# Reshaping a helical minibinder against a DUF5615 protein

Our target is a DUF5615 domain-containing protein from Lewinellaceae. The site we are looking at spans helices and loops, mixing aromatic and charged side chains.

Here is the target: MKFLVDTQLPFKLAVALRRMGFEASHTTDYKNGHLLDDEKIREIAIENQQVIITKDADFFNAYILFGAPPKVLYLTFGNISNKALLTYFQDHFEAIYDLFDADSEIIELSRAGYADRTLST

And here is our starting binder, 68 residues long: NQEEEEFEEKERELREDFEEEVEYATRTAIRKWGEKESPRELRRIIESFIAYARAQYERKLRRLRAAR

Co-folded model of the target and the binder:
Amino acid sequence: MKFLVDTQLPFKLAVALRRMGFEASHTTDYKNGHLLDDEKIREIAIENQQVIITKDADFFNAYILFGAPPKVLYLTFGNISNKALLTYFQDHFEAIYDLFDADSEIIELSRAGYADRTLST
Amino acid sequence: NQEEEEFEEKERELREDFEEEVEYATRTAIRKWGEKESPRELRRIIESFIAYARAQYERKLRRLRAAR
């Protein structure tokens, strides 16, 4: 299972996930990746079978309208330091990974912990 | 005072984060595209990211100062 960290999130998050043993990239790993719009990022994630990690509600809204793929890890911390963000991932990401591996499609991660937001159809 | 010291530490963290983003993107661009792209094109790629990262840093800094 592969992950794509959105431009607005720090590259250190992708580095940390790789150090934890997961396959993760950041949009800056693509040439001019910081210039990619949300539609292009979704296309890349679908093509490469990546779960998008983002704080941008546009990806959550696209999931509501169109479903997976792509699967989405949606962050709702508000303003958060990079250090605190990494701590939440260290604490919760293994459990979140297991949910995606068990066919969950969208997980919200916040200061309150994680919640499965997958639509039932 | 303690509030001023905490503000200055947050400012320093924002600057350090920005500098690390620029360093990472520069190393990544050289590693991934340094042999395939002309020096002029490589510079353009790196400068484009620096402009983006600086704009994000300045926005975060303005938000931090406004909350003071």

The binder's first helix lies against target F11, K12 and D29, while its second meets target T7, T28, K31 and H34. Every structure and outcome you will see comes from a computational prediction, with no assay behind it. Mutations are always in the binder, and each mutant is built on the running best.

## E20A/E21I/R44Y/Y52R

At the outset, binder E20 forms a salt bridge with target K12, E21 rests on target F11, and Y52 lies against target T7 and H34. Binder R44 has no steady partner.

Against the running best, this variant loses heavily on predicted affinity. No reliable pose emerges. Giving up a salt bridge and an aromatic contact together may be too much.

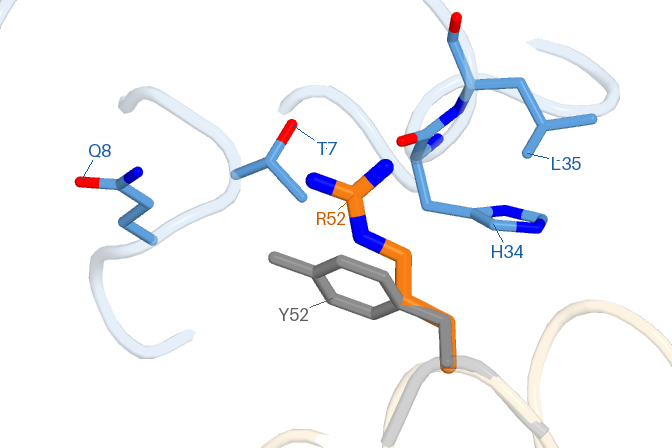
Y52R is overlaid on the earlier pose near target T7 and H34, with the old side chain gray, the new one orange and target residues blue. In every panel, a dashed line is a polar contact in that particular model; a bond that most other predictions lack is treated as absent in the text.

## E21F/Y24R

Binder E21 and Y24 both touch target F11, and Y24 also hydrogen-bonds to target D29.

In terms of predicted binding, this is a long step backward, and the binder's placement becomes uncertain. Arginine could in principle pair with an aspartate, but probably cannot replace the tyrosine ring's packing.

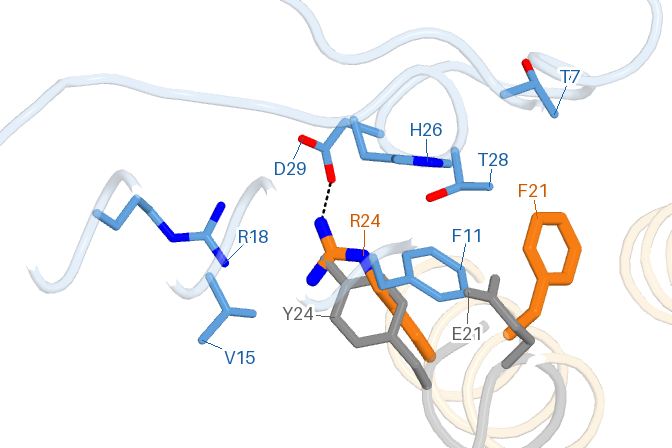
Y24R and E21F are shown with target residues including F11, R18 and D29.

## K32D/R44M/S48G/Y52W

Binder S48 hydrogen-bonds to target H34, which Y52 also touches. Binder K32 grazes target D29, and R44 has no lasting contact.

This set is a loss for predicted binding. Tryptophan keeps the tyrosine's partners and D32 still grazes target D29, but G48 only brushes the histidine. The missing hydrogen bonds are a plausible cause.

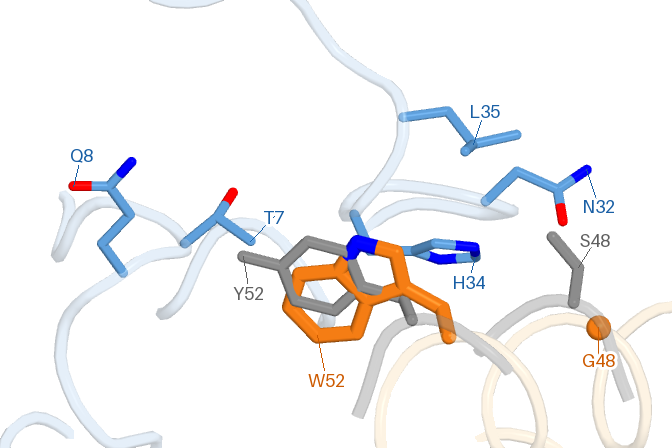
Y52W and S48G appear near target T7, N32 and H34.

## E20D/Y52F

Now we shorten the acid paired with target K12 and remove the hydroxyl from the ring against target T7 and H34.

The thing to know about E20D/Y52F is that it strengthens the predicted interaction, so it becomes the running best. Binder D20 keeps the salt bridge and adds packing against target F11 and K12. F52 keeps both partners, while binder R63 loses its hydrogen bond to target N79. The shorter acid may fit more snugly, although either mutation could be responsible.

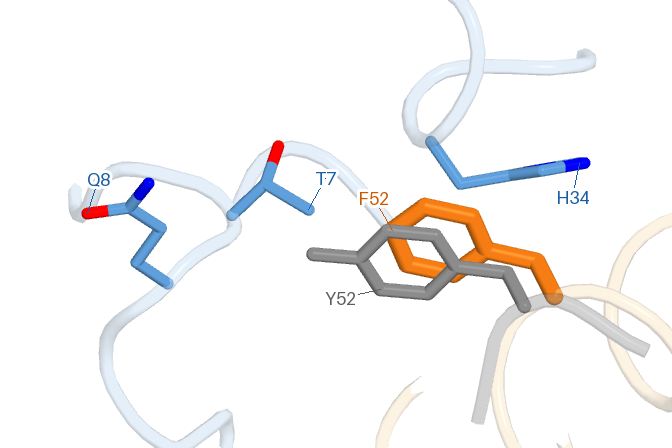
Y52F is shown beside target T7, Q8 and H34.

## E21L/A25I/I45L/F49G

Binder E21 sits on target F11, A25 hardly reaches target T28, I45 leans on target K31, and F49 touches target H34.

Here is the call: predicted binding is up, and we carry all four forward. Binder L21 offers target F11 a nonpolar surface, I25 now packs against target T28, and L45 stays on target K31. G49 nearly lets go of the histidine, and binder K32 stops packing on target D29. Better hydrophobic packing along the first helix may outweigh those losses.

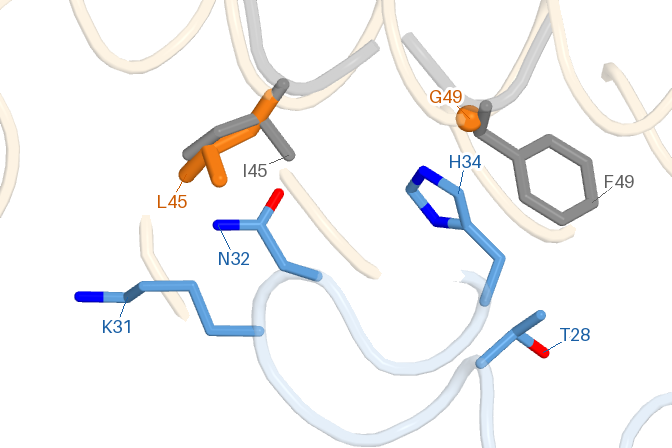
I45L and F49G are drawn with target T28, K31, N32 and H34.

## E5R/A55G

Neither binder E5 nor A55 holds a steady contact with the target.

Here the pair keeps predicted binding about level, and the running best stays. The replacements find no partners either, which fits the outcome.

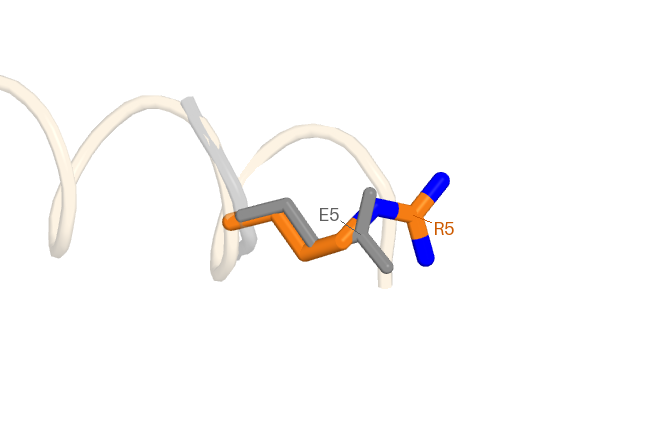
E5R is shown with no target residue close enough to draw.

## D20F/Y24K/W33L/L45I

Binder D20 pairs with target K12, Y24 bridges target F11 and D29, W33 covers target D29, Y30 and K31, and L45 touches that same lysine.

Against the running best, this mutant falls far behind on predicted affinity, with no trustworthy pose. Two large rings and a salt bridge go at once, so we cannot single out a cause.

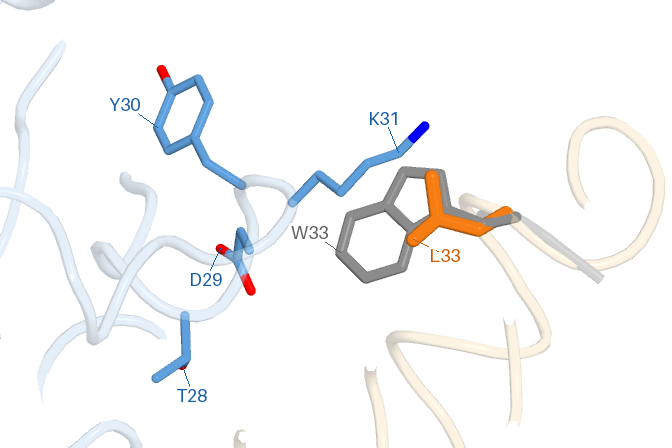
W33L is superimposed on the earlier pose beside target T28, D29, Y30 and K31.

## W33L/L45I/F52Y/Q56M

Binder W33 and L45 both contact target K31. F52 lies against target T7 and H34, and Q56 just reaches that threonine.

For predicted binding, this is a major step backward, again without a dependable pose. I suspect leucine cannot cover the stretch that tryptophan does, but the other mutations may contribute.

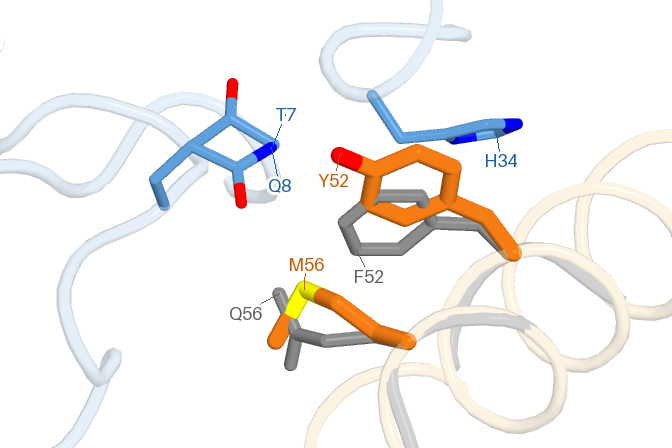
F52Y and Q56M are laid onto the earlier pose near target T7, Q8 and H34.

## E8R/R40E/I50V/R59E

Binder E8, R40, I50 and R59 all lack steady target contacts.

This combination is a gain for predicted binding and becomes the running best. None of the new side chains finds a steady partner, so their contacts do not explain it. The binder does become more negative, which might suit a site carrying lysines and an arginine. In this model, binder Y24 also hydrogen-bonds to target R18.

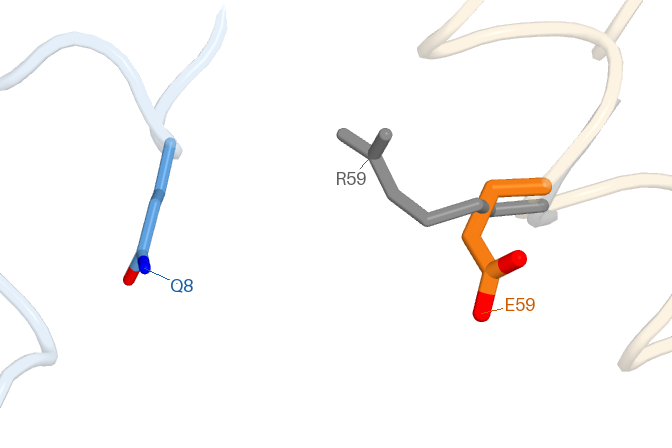
R59E is shown with target Q8.

## L21D/L45I

These two binder leucines rest on target F11 and K31, respectively.

What to know here is that the pair greatly weakens the predicted interaction. Both replacements keep their partners, and some packing appears elsewhere. But binder I25 leaves target T28, Y24 loses target R18, and K32 loses its hydrogen bond to the target D29 backbone. A short, charged side chain probably makes a poor neighbor for the phenylalanine.

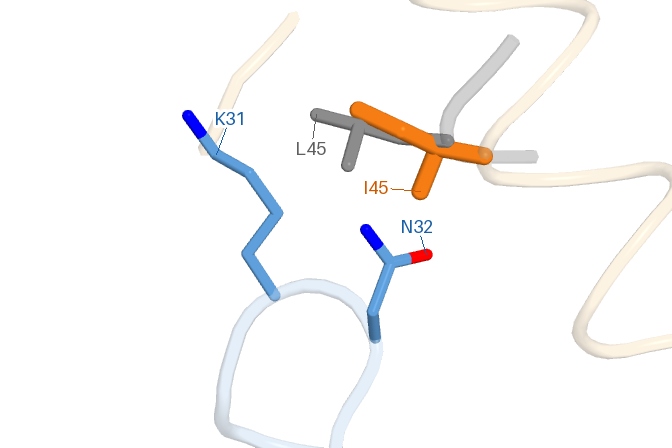
L45I appears beside target K31 and N32.

## E13V/L21D/K32R/L45F

Alongside those same leucines, we change binder K32, which bonds to the target D29 backbone, and E13, which has no steady partner.

The call this time is that predicted binding is sharply down. Binder R32 adds a salt bridge to target D29, D17 gains one to target K12, and F45 reaches target N32. Yet the links to target R18 and T28 go again, along with binder S48's backbone hydrogen bond to target H34. New salt bridges apparently cannot make up for this, and L21D is again a suspect.

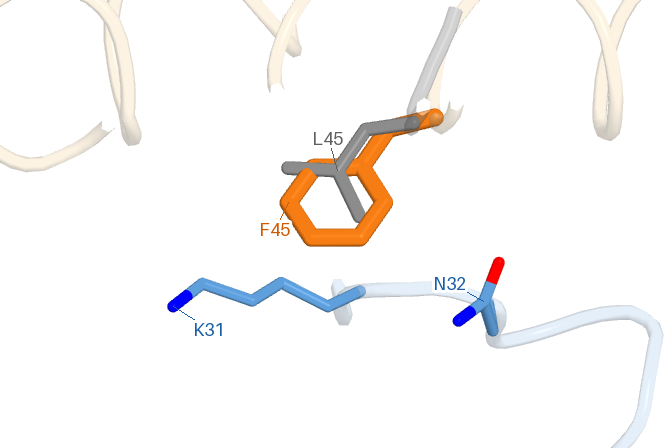
L45F is drawn next to target K31 and N32.

## T28I/F52Y

Binder T28 only skims target T28 and D29, while binder F52 packs against target T7 and H34.

Here the mutations lower predicted binding substantially. Binder I28 packs on target D29 and Y52 keeps the ring's contacts, but Y24 loses target R18. Nonpolar bulk beside an aspartate may be costly, as may the restored hydroxyl.

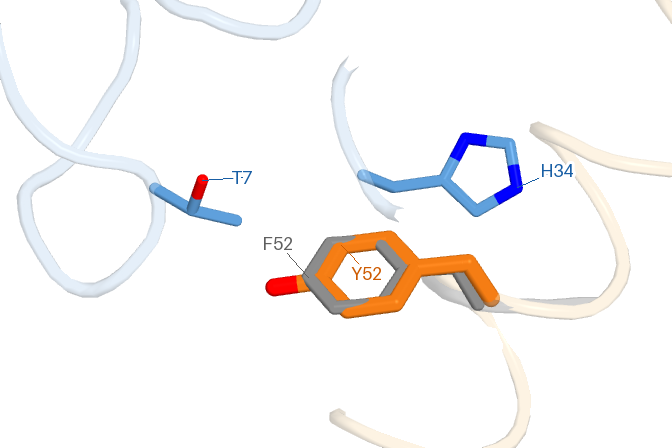
F52Y is shown against target T7 and H34.

## D20E/E37D/L45F/Q56R

Binder D20 and E37 form salt bridges with target K12 and K31, respectively. L45 also touches target K31, and Q56 grazes target T7.

Against the running best, this variant loses by a wide margin on predicted affinity. Both salt bridges survive, F45 adds target N32, and R56 hydrogen-bonds to the backbone of target T7 and Q8. Binder E20 no longer packs on target K12, but the contacts hardly explain so large a drop.

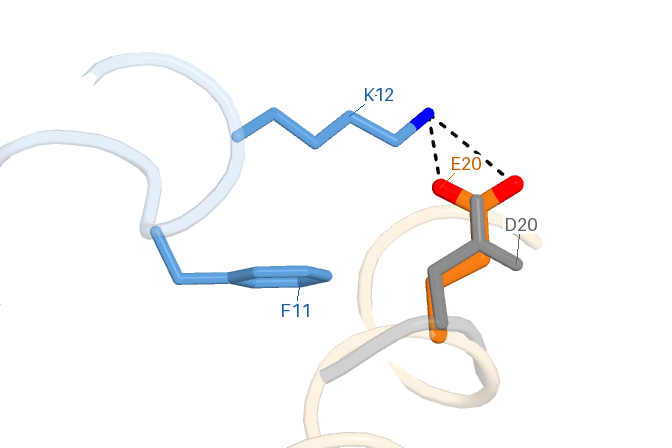
D20E is shown with target F11 and K12.

## T28Y/K32R

Both positions face target D29: binder T28 brushes it, and binder K32 bonds to its backbone.

In terms of expected binding, this is a big step backward. Binder Y28 packs on the aspartate, R32 has no steady contact, and Y24 loses target R18. As with isoleucine, a larger residue at binder position 28 may crowd this corner.

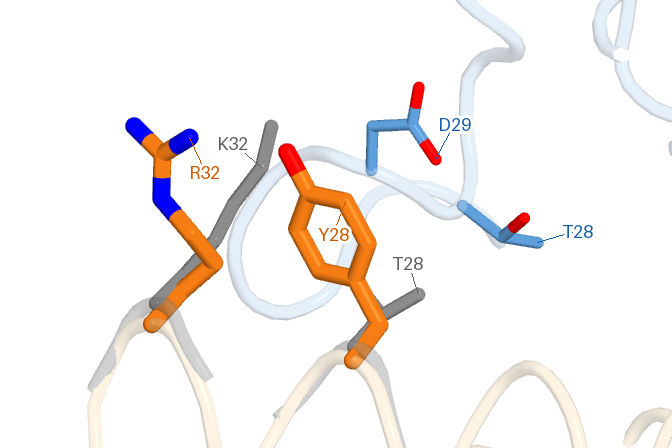
T28Y and K32R appear beside target T28 and D29.

## D20E/L21A/Q56M/R63E

Binder D20 and L21 share target F11, with D20 also holding target K12. Q56 skims target T7, and R63 has no steady partner.

This set is a large loss for predicted binding. Binder E20 keeps its contacts, A21 still touches target F11, and M56 reaches target Q8. However, Y24 loses target R18 and I25 loses target T28. Alanine may be too small to seat the helix as leucine does.

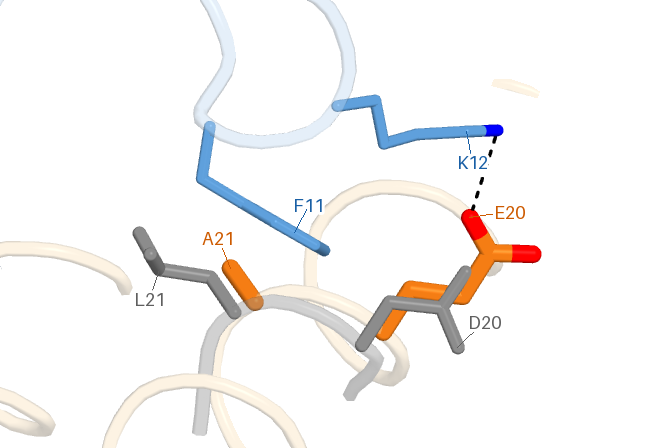
D20E and L21A are drawn with target F11 and K12.

## E13H/Y24I/I25V/F52L

Binder Y24 engages target F11, R18 and D29, I25 touches target T28, and F52 meets target T7 and H34. Binder E13 has no steady contact.

The thing to know is that these mutations severely weaken the predicted interaction, leaving no convincing pose. Isoleucine cannot make the tyrosine's side-chain hydrogen bonds, and losing both rings probably sacrifices packing too.

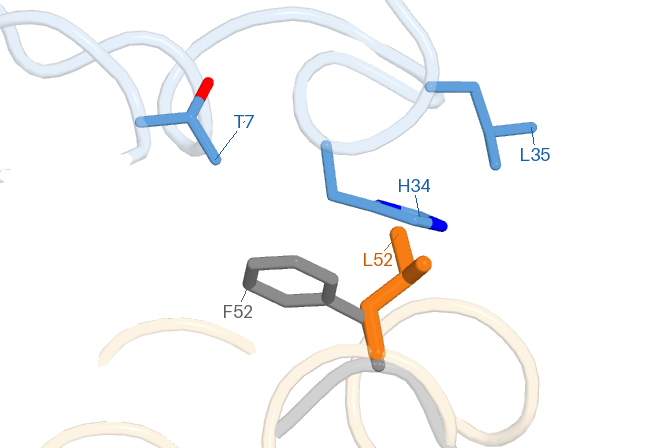
F52L is overlaid on the earlier pose near target T7, H34 and L35.

## D20E/W33H/L45I/F52Y

Three mutations restore starting residues facing target K12, K31 and H34. The other replaces binder W33, which spans target D29, Y30 and K31.

Here is the call: predicted binding is far down. Of those three partners, binder H33 keeps only target K31. Binder E20 stops packing on target K12, and hydrogen bonds to target R18 and the D29 backbone disappear. The smaller ring likely contributes, although the reversions may matter too.

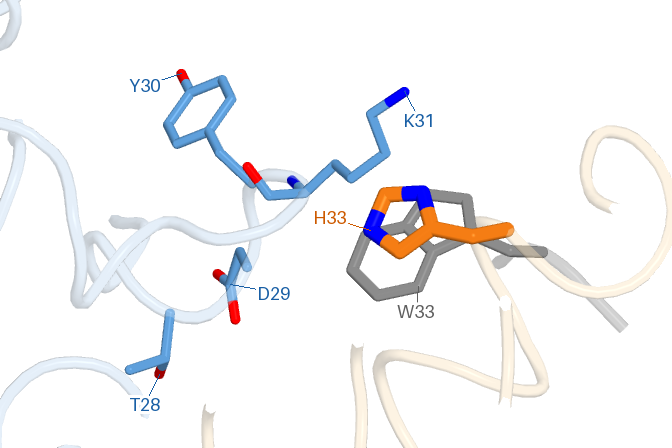
W33H is shown beside target T28, D29, Y30 and K31.

## D20S/L21F/K32E/F52A

Binder D20 pairs with target K12, L21 rests on target F11, K32 holds the target D29 backbone, and F52 touches target T7 and H34.

Here the mutant lowers predicted binding steeply. Binder F21 reaches further, to target H26 and T28, but I25 loses that threonine. S20 gives up the salt bridge, E32 has no steady partner, and A52 loses target T7. The extra aromatic packing seems unable to repay all that.

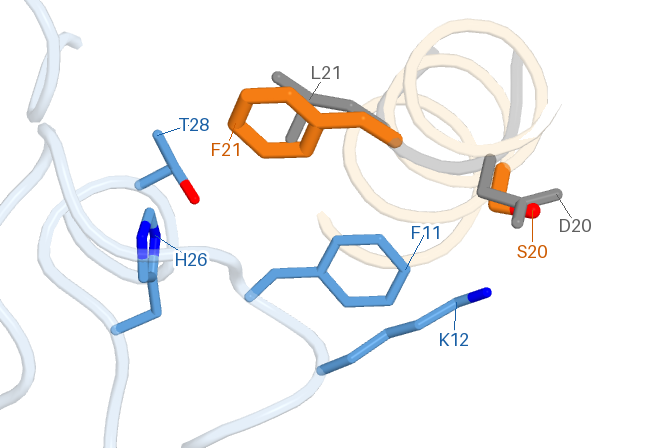
D20S and L21F appear with target F11, K12, H26 and T28.

## E13H/F52Y

Binder E13 has no steady partner, and F52 sits against target T7 and H34.

Against the running best, this variant loses on predicted affinity. Binder H13 finds no partner and Y52 keeps the ring's contacts, while Y24 loses target R18. Every mutant restoring this tyrosine fares worse, which suggests the hydroxyl is unwelcome, though it never changes alone.

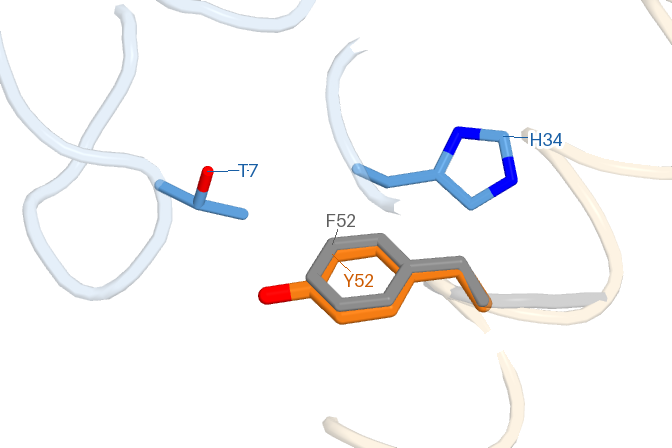
F52Y is drawn beside target T7 and H34.

## What this target wants

The best design overall combines E20D/Y52F, E21L/A25I/I45L/F49G and E8R/R40E/I50V/R59E. It has a confidently modelled interface and is predicted to bind far better than the start.

Here is its sequence: NQEEEEFREKERELREDFEDLVEYITRTAIRKWGEKESPEELRRLIESGVAFARAQYEEKLRRLRAAR

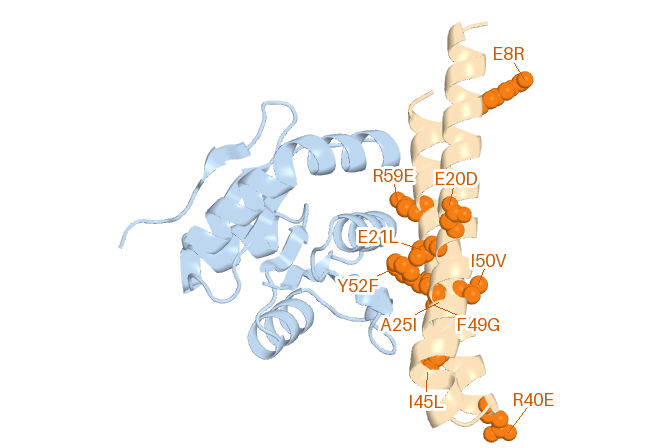
The final complex shows the target in pale blue, the binder in pale orange, and side chains that differ from the start as orange spheres.

Because the mutations come in groups, each preference is an inference. On the binder's first helix, the predictions favor a short acid at position 20 for target K12, leucine at 21 for target F11, and isoleucine at 25 for target T28. They favor tyrosine at 24, packing on target F11 while bonding to target R18 and D29, and tryptophan at 33 across target D29, Y30 and K31.

On the second helix, they favor leucine at 45 against target K31, serine at 48 to bond with target H34, and phenylalanine at 52 against target T7 and H34. Binder D17, K32 and E37 add polar links to target N82, the D29 backbone and K31, respectively.

The predictions argue against replacing the rings at binder positions 24 and 33, putting aspartate or alanine at 21, adding bulk at 28, or restoring the hydroxyl at 52. They also warn against trading these central contacts for new ones around the edges.